The target is 4-hydroxybenzoyl-CoA thioesterase from Azospirillum. The site combines helical surfaces and an adjoining loop with residues near the start of the chain.

The target's sequence: MPAFVTQRAVRFSDCDPAGIVYFPRCFDLMNGVVEDWWTAMGFPWRTTIPERRLGLPTAVMTTEFLAPSFLGDPLTCSLTVVRIGGASLDLRHEVRSDGQLRFRAAQTVVCTSLDTHKSQPWPEDVRSAFAAYLESPHAHDPSA

The binder, a nanobody, starts as: EVQLVESGGGLVQAGGSLRLSCVASGITISSDRMAWYRQPPGNERDWVATIYKDDTYYADSVKGRFTVSRDNAKNTLYLQMNSLEPEDTATYYCWDLTNKIWGQGTLVTVSS

A model of the two together, with the target as the first chain:
Amino acid sequence: MPAFVTQRAVRFSDCDPAGIVYFPRCFDLMNGVVEDWWTAMGFPWRTTIPERRLGLPTAVMTTEFLAPSFLGDPLTCSLTVVRIGGASLDLRHEVRSDGQLRFRAAQTVVCTSLDTHKSQPWPEDVRSAFAAYLESPHAHDPSA
Amino acid sequence: EVQLVESGGGLVQAGGSLRLSCVASGITISSDRMAWYRQPPGNERDWVATIYKDDTYYADSVKGRFTVSRDNAKNTLYLQMNSLEPEDTATYYCWDLTNKIWGQGTLVTVSS
Repeated sequence: MPAFVTQRAVRFSDCDPAGIVYFPRCFDLMNGVVEDWWTAMGFPWRTTIPERRLGLPTAVMTTEFLAPSFLGDPLTCSLTVVRIGGASLDLRHEVRSDGQLRFRAAQTVVCTSLDTHKSQPWPEDVRSAFAAYLESPHAHDPSA
Repeated sequence: EVQLVESGGGLVQAGGSLRLSCVASGITISSDRMAWYRQPPGNERDWVATIYKDDTYYADSVKGRFTVSRDNAKNTLYLQMNSLEPEDTATYYCWDLTNKIWGQGTLVTVSS
């Protein structure tokens, strides 16, 4: 079962004056999905980041905005792991409302030390948890 | 042989309660990251709850209504589901994230 799936709703604070999602809020929404994903794996950011001194900067983000989302829309957010690197992680986001794809993104996250600000290997237990979310061989190539 | 076996599913009226069990054999789950997921009919699996050590975490849709726990002596994970709603209708799976093992699932149907 490769995808992490969670539900959101479009809030007033996400929208421009016309009630349409303002595009920078899509990034905040996707970041919250990643945070919830870490919580679901048993690694909530509020304790994991400060205790392990982990930085999780996004190195690359490519986003396609395919249809508008409106105030009050229910959003189904899915997240899959495309590739697990030694110190990096490639993620795919898809955000849908009533079955229609509204936007999608490819995101690369880098594991860094908050002490040195340099990349470092993923902790073993965290890396192991990512593997449960690798895309299926039939959908995409989750090669090593 | 390592297995996770869920039980306790069934038909319940809205507002009712059920307790699901997930019994592990062939492994000890006392220190594992354990989770409950559910799959509504015709939909993808959604995360419900996670337990690791003494900490528990819940999806917003179930907070205040569901409680995950485990009994280490019985090597069993539990999900107490209160104030059930028709939207909680799903097949519920337990998952050992540490060992990457899924159970077979138990069906919960909540009628209005």

Residues are numbered sequentially along each chain, without an antibody numbering scheme. Every structure here is a prediction, and every change in binding is computed from those structures rather than measured. Each candidate is made from the best design so far, the parent, and judged against it.

What happens to predicted affinity when Y57L and W95Y are introduced into the binder? It falls sharply. In the parent, Tyr57 of CDR2 rests against the target's Thr39 and Pro44, while Trp95 of CDR3 covers the target's Ala132. The candidate cannot be placed reliably on the target. Both new side chains are smaller and may cover too little surface, but we cannot divide the blame between them.

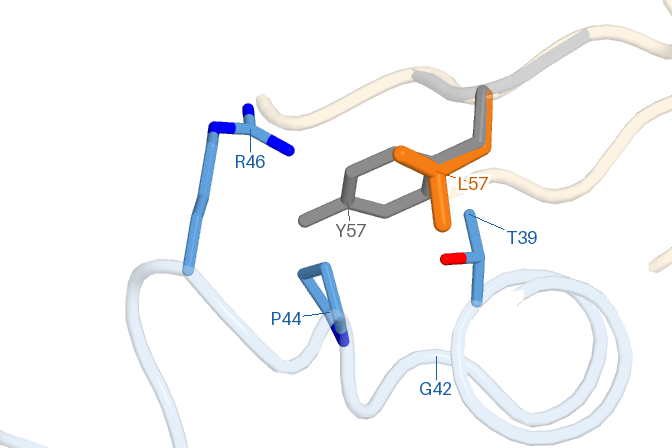
Y57L, with the old side chain in gray, the new one in orange, and target residues Thr39, Gly42, Pro44 and Arg46 in blue. The close-ups each come from a single predicted structure, whose polar contacts are dashed; the description keeps to bonds found in a majority of the models.

Judge the candidate with Y57F and W95Y: does predicted binding drop? Yes, steeply. Phenylalanine keeps the ring that meets the target's Thr39 and Pro44, yet no convincing complex emerges. The missing hydroxyl at position 57, the smaller ring at 95, or both could be responsible.

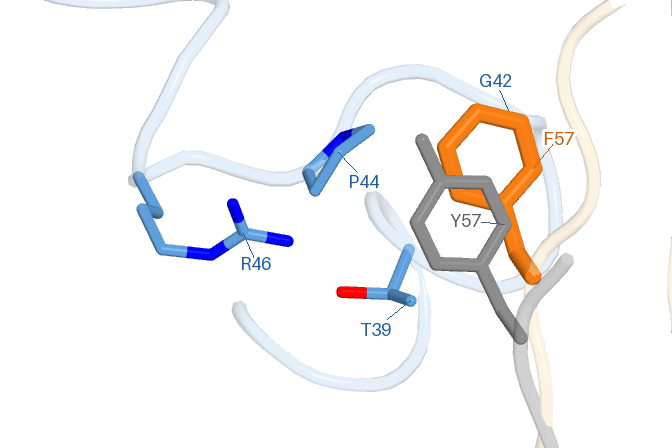
Y57F beside the target's Thr39, Gly42, Pro44 and Arg46.

Does pairing T50N with Y57R help or hurt? It hurts predicted binding badly. The parent's Thr50, in CDR2, touches the target's Ala40 and hydrogen-bonds to its backbone. With both mutations, the binder's position becomes uncertain. Asparagine may lack the geometry for that bond, and arginine puts a flexible, charged chain where a ring lay on uncharged residues.

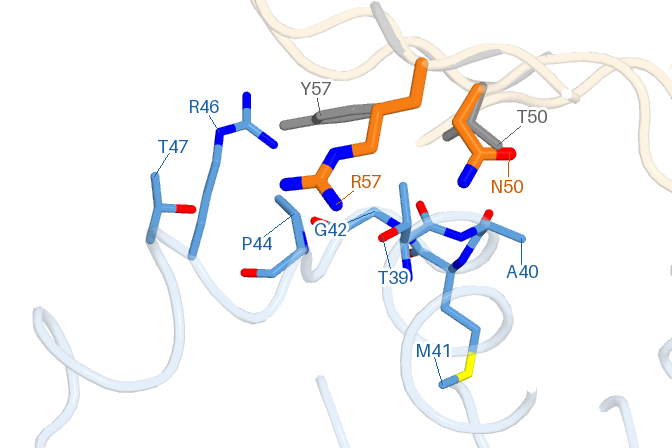
T50N and Y57R near target residues including Thr39, Ala40 and Pro44.

What happens to modelled affinity when R33F goes into CDR1? It falls a long way. The binder's Arg33 hydrogen-bonds to the backbone of the target's Met41, leans on Phe43 and forms a salt bridge with Asp125, though it also sits near the like charge of the target's Arg52. The candidate finds no dependable fit, perhaps because a broad, rigid ring is the wrong shape for this space.

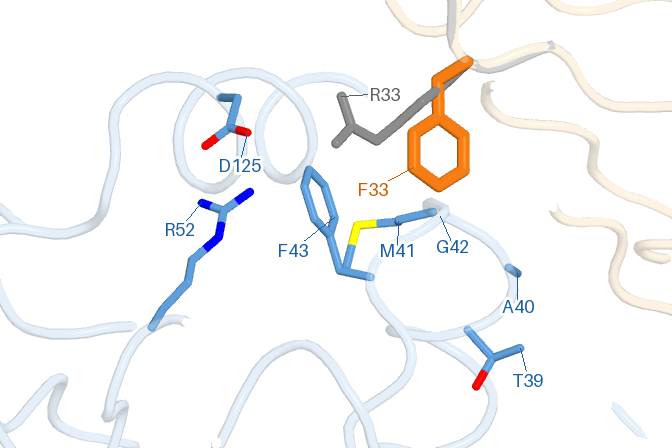
R33F among target residues including Met41, Phe43, Arg52 and Asp125.

Consider L97P: does computed binding drop? Yes, by a wide margin. The parent's Leu97, in CDR3, makes hydrophobic contact with the target's Met41 and Ala129. With proline there is no trustworthy complex to inspect. Its short ring probably cannot reach as far, and its constrained backbone may reshape the loop.

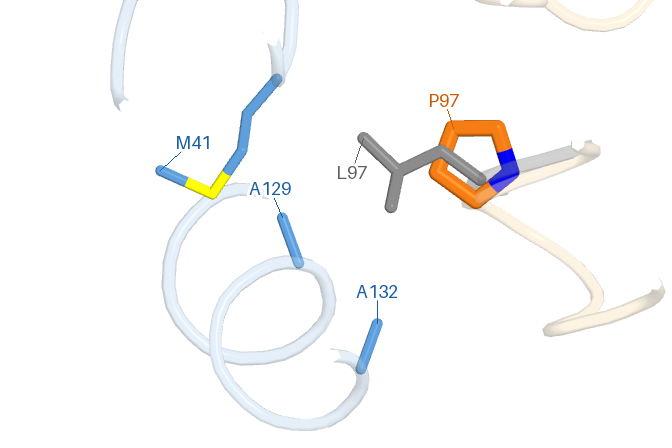
L97P with the target's Met41, Ala129 and Ala132.

Do R33K and Y57W together help or hurt? They hurt greatly in the prediction, and the binder has no clear placement. Lysine keeps the positive charge but may not reproduce arginine's bonds to the target's Met41 and Asp125. Tryptophan stays aromatic but may be too bulky over the target's Thr39 and Pro44. Either mutation could account for the loss.

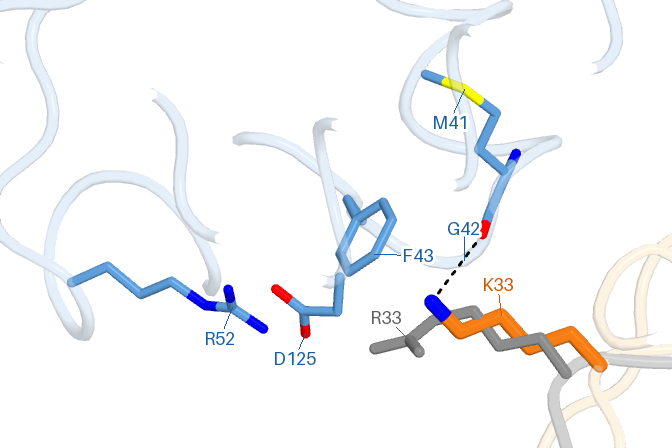
R33K beside the target's Met41, Gly42, Phe43, Arg52 and Asp125.

What becomes of predicted affinity when CDR1 takes D32N and R33I? It rises. Binder position 32 makes no lasting contact with the target before or after. Ile33 still meets the target's Phe43, while giving up the bond to Met41 and the salt bridge with Asp125. It also removes the positive charge near the target's Arg52. A compact, neutral side chain may relieve repulsion while fitting where phenylalanine does not, although D32N could contribute indirectly. Both mutations pass into the new parent.

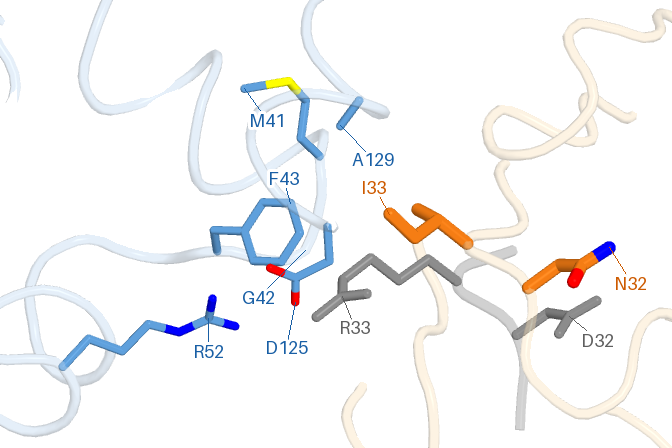
D32N and R33I with target residues including Phe43, Arg52 and Asp125.

Judge Y52F, in CDR2: does modelled binding drop? Yes, it drops. The binder's Tyr52 and its phenylalanine replacement both lie against the target's Gly42 and Phe43, and the candidate even adds a contact between its Asp46 and the target's Gln7. The hydroxyl seems to matter, but these contacts do not show why.

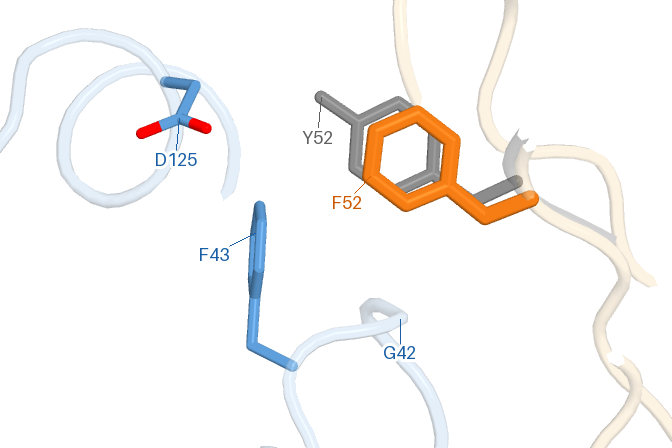
Y52F with the target's Gly42, Phe43 and Asp125.

Does combining Y57M with K100E help or hurt? It hurts computed binding severely. In this parent, Tyr57 spans the target's Thr39, Gly42 and Pro44, and Lys100 of CDR3 lies along the target's Ala131 and Ala132. The candidate has no well-defined position. Methionine lacks a flat ring and glutamate reverses a charge, so there are plausible costs in both loops.

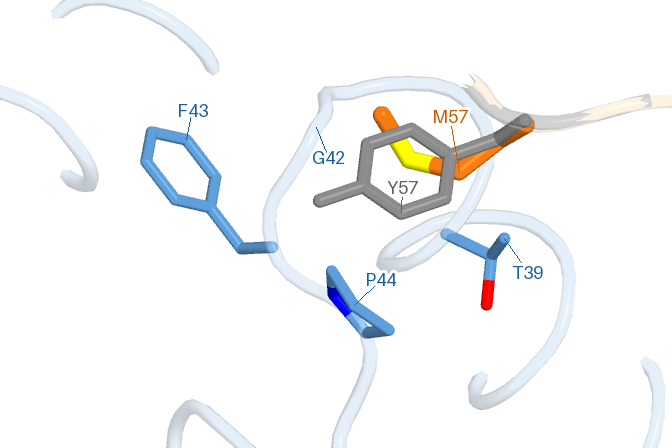
Y57M near the target's Thr39, Gly42, Phe43 and Pro44.

What happens to expected affinity with Y57D alone? It plunges, and no reliable complex forms in the model. Here the loss belongs to position 57. Aspartate is short, charged and costly to strip of water, so it is probably a poor substitute for a ring lying across the target's Thr39, Gly42 and Pro44.

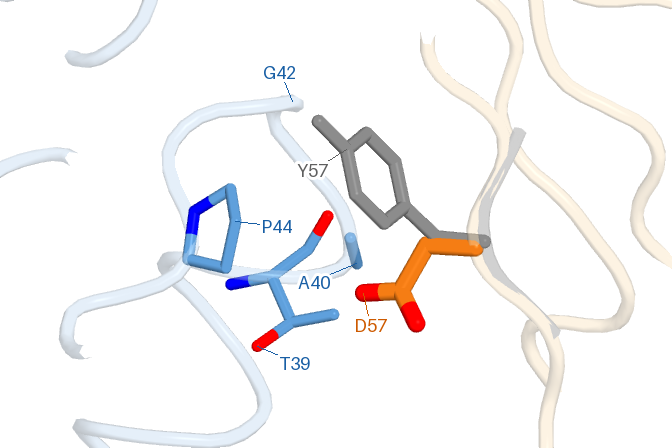
Y57D with the target's Thr39, Ala40, Gly42 and Pro44.

Take L97A with K100N: does predicted binding drop? Yes, heavily, and the binder's placement is unresolved. Alanine removes most of the side chain that reaches the target's Met41 and Ala129, while asparagine shortens the one beside Ala131 and Ala132. Lost hydrophobic contact would agree with the L97P result, though this pair isolates neither mutation.

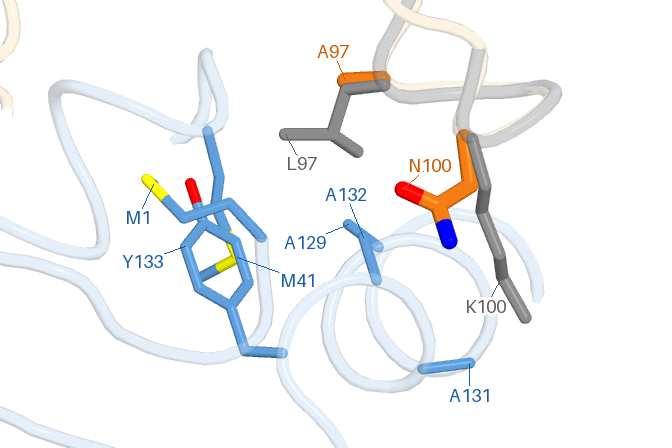
L97A and K100N with target residues including Met41, Ala129, Ala131 and Ala132.

Does K100P help or hurt? It helps predicted binding. Where the binder's Lys100 touches the target's Ala131 and Ala132, Pro100 touches only Ala132, so added contact is not the explanation. Proline may steady CDR3 in a useful shape, or its nonpolar ring may suit the alanine surface better. K100P joins D32N and R33I in the parent.

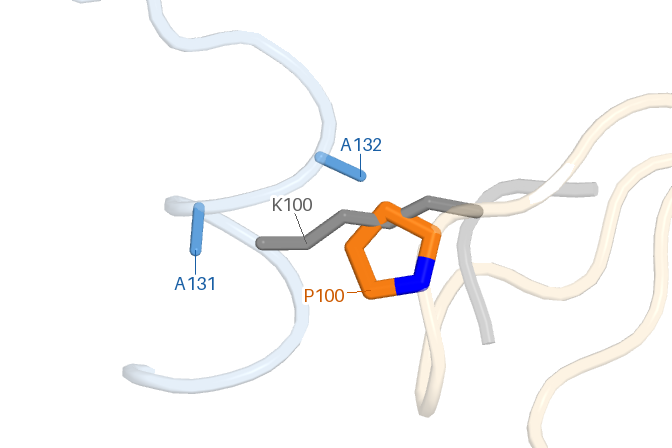
K100P beside the target's Ala131 and Ala132.

How does computed affinity respond when T50S and Y57R enter CDR2? It falls far below the parent's, with no credible bound arrangement. Serine keeps a hydroxyl that could bond to the target's Ala40 backbone, but loses threonine's methyl group. Arginine again removes the ring over the target's Thr39, Gly42 and Pro44. Y57R is a reasonable suspect, but we have not seen it alone.

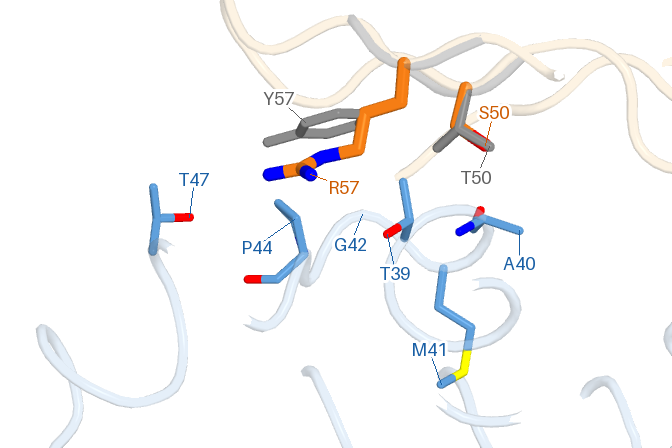
T50S and Y57R near target residues including Thr39, Ala40, Gly42 and Pro44.

Judge W95N: does modelled binding drop? Yes, drastically. The parent's Trp95 now lies against the target's Ala132 and Tyr133, whereas the candidate cannot be positioned with any certainty. A small polar amide probably cannot replace the broad, largely nonpolar face of tryptophan.

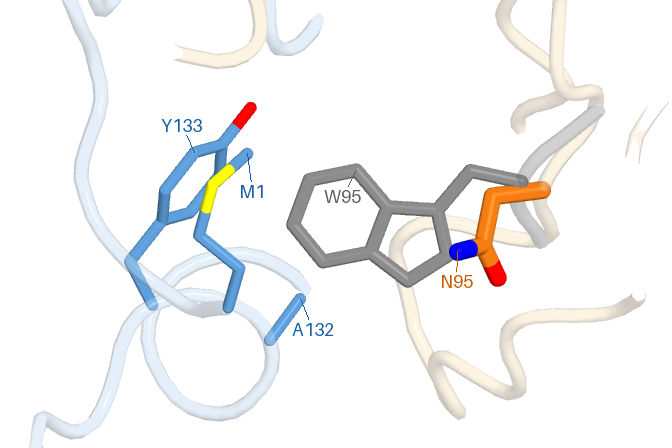
W95N with the target's Met1, Ala132 and Tyr133.

Does T50D help or hurt? It hurts predicted binding a great deal, leaving the complex ill-defined. The hydroxyl of the binder's Thr50 can donate a hydrogen bond to the target's Ala40 backbone. Charged aspartate cannot, and it may bring a negative charge close to a carbonyl oxygen.

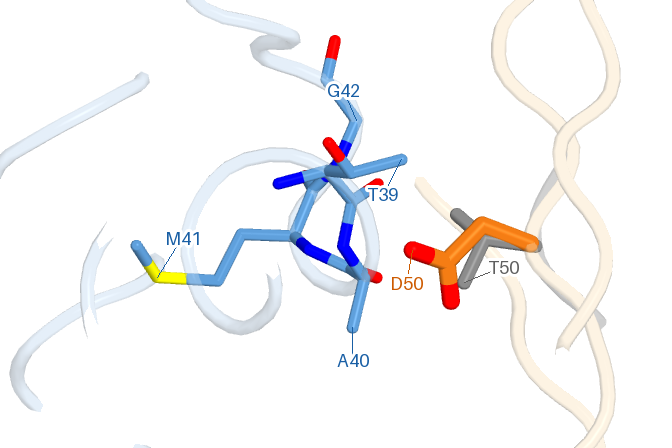
T50D beside the target's Thr39, Ala40, Met41 and Gly42.

The best design overall carries D32N, R33I and K100P. Its predicted binding is far better than that of the starting nanobody, although the modelled interface is only moderately certain.

Its sequence: EVQLVESGGGLVQAGGSLRLSCVASGITISSNIMAWYRQPPGNERDWVATIYKDDTYYADSVKGRFTVSRDNAKNTLYLQMNSLEPEDTATYYCWDLTNPIWGQGTLVTVSS

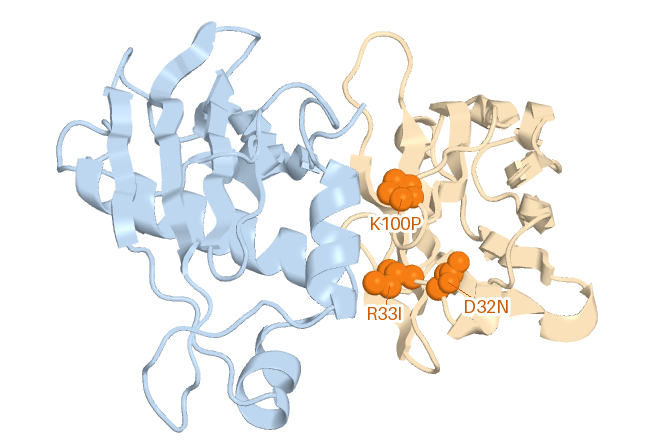
The whole final complex, with the target in pale blue, the binder in pale orange, and the side chains changed by D32N, R33I and K100P as orange spheres.

What, then, does this target want from a binder? The predictions favor close, largely nonpolar contact supported by well-placed hydrogen bonds. Along the target's stretch from Thr39 to Pro44, they favor the binder's Thr50 as a small hydrogen-bonding residue at Ala40, and its Tyr57 as a ring across Thr39, Gly42 and Pro44. The binder's Tyr52 meets Phe43 and, in the final model, hydrogen-bonds to the target's Asp125, which may explain the value of its hydroxyl. Nearby, the binder's compact Ile33 is favored in company with Asn32.

On the target's helix around Ala132 and Tyr133, the predictions favor substantial hydrophobic side chains, the binder's Trp95 and Leu97, with Pro100 alongside. The framework contributes too, though these positions are untested: binder Tyr37 hydrogen-bonds to target Tyr133, while binder Glu44, Arg45 and Trp47 touch target Val5, Met1 and the Thr39–Ala40 pair, respectively.

The single mutations argue against phenylalanine at binder positions 33 and 52, aspartate at 50 and 57, asparagine at 95 and proline at 97. Every candidate that replaces Thr50, Tyr57, Trp95 or Leu97 fares far worse, alone or in combination, so the predictions favor keeping that core and making adjustments around it.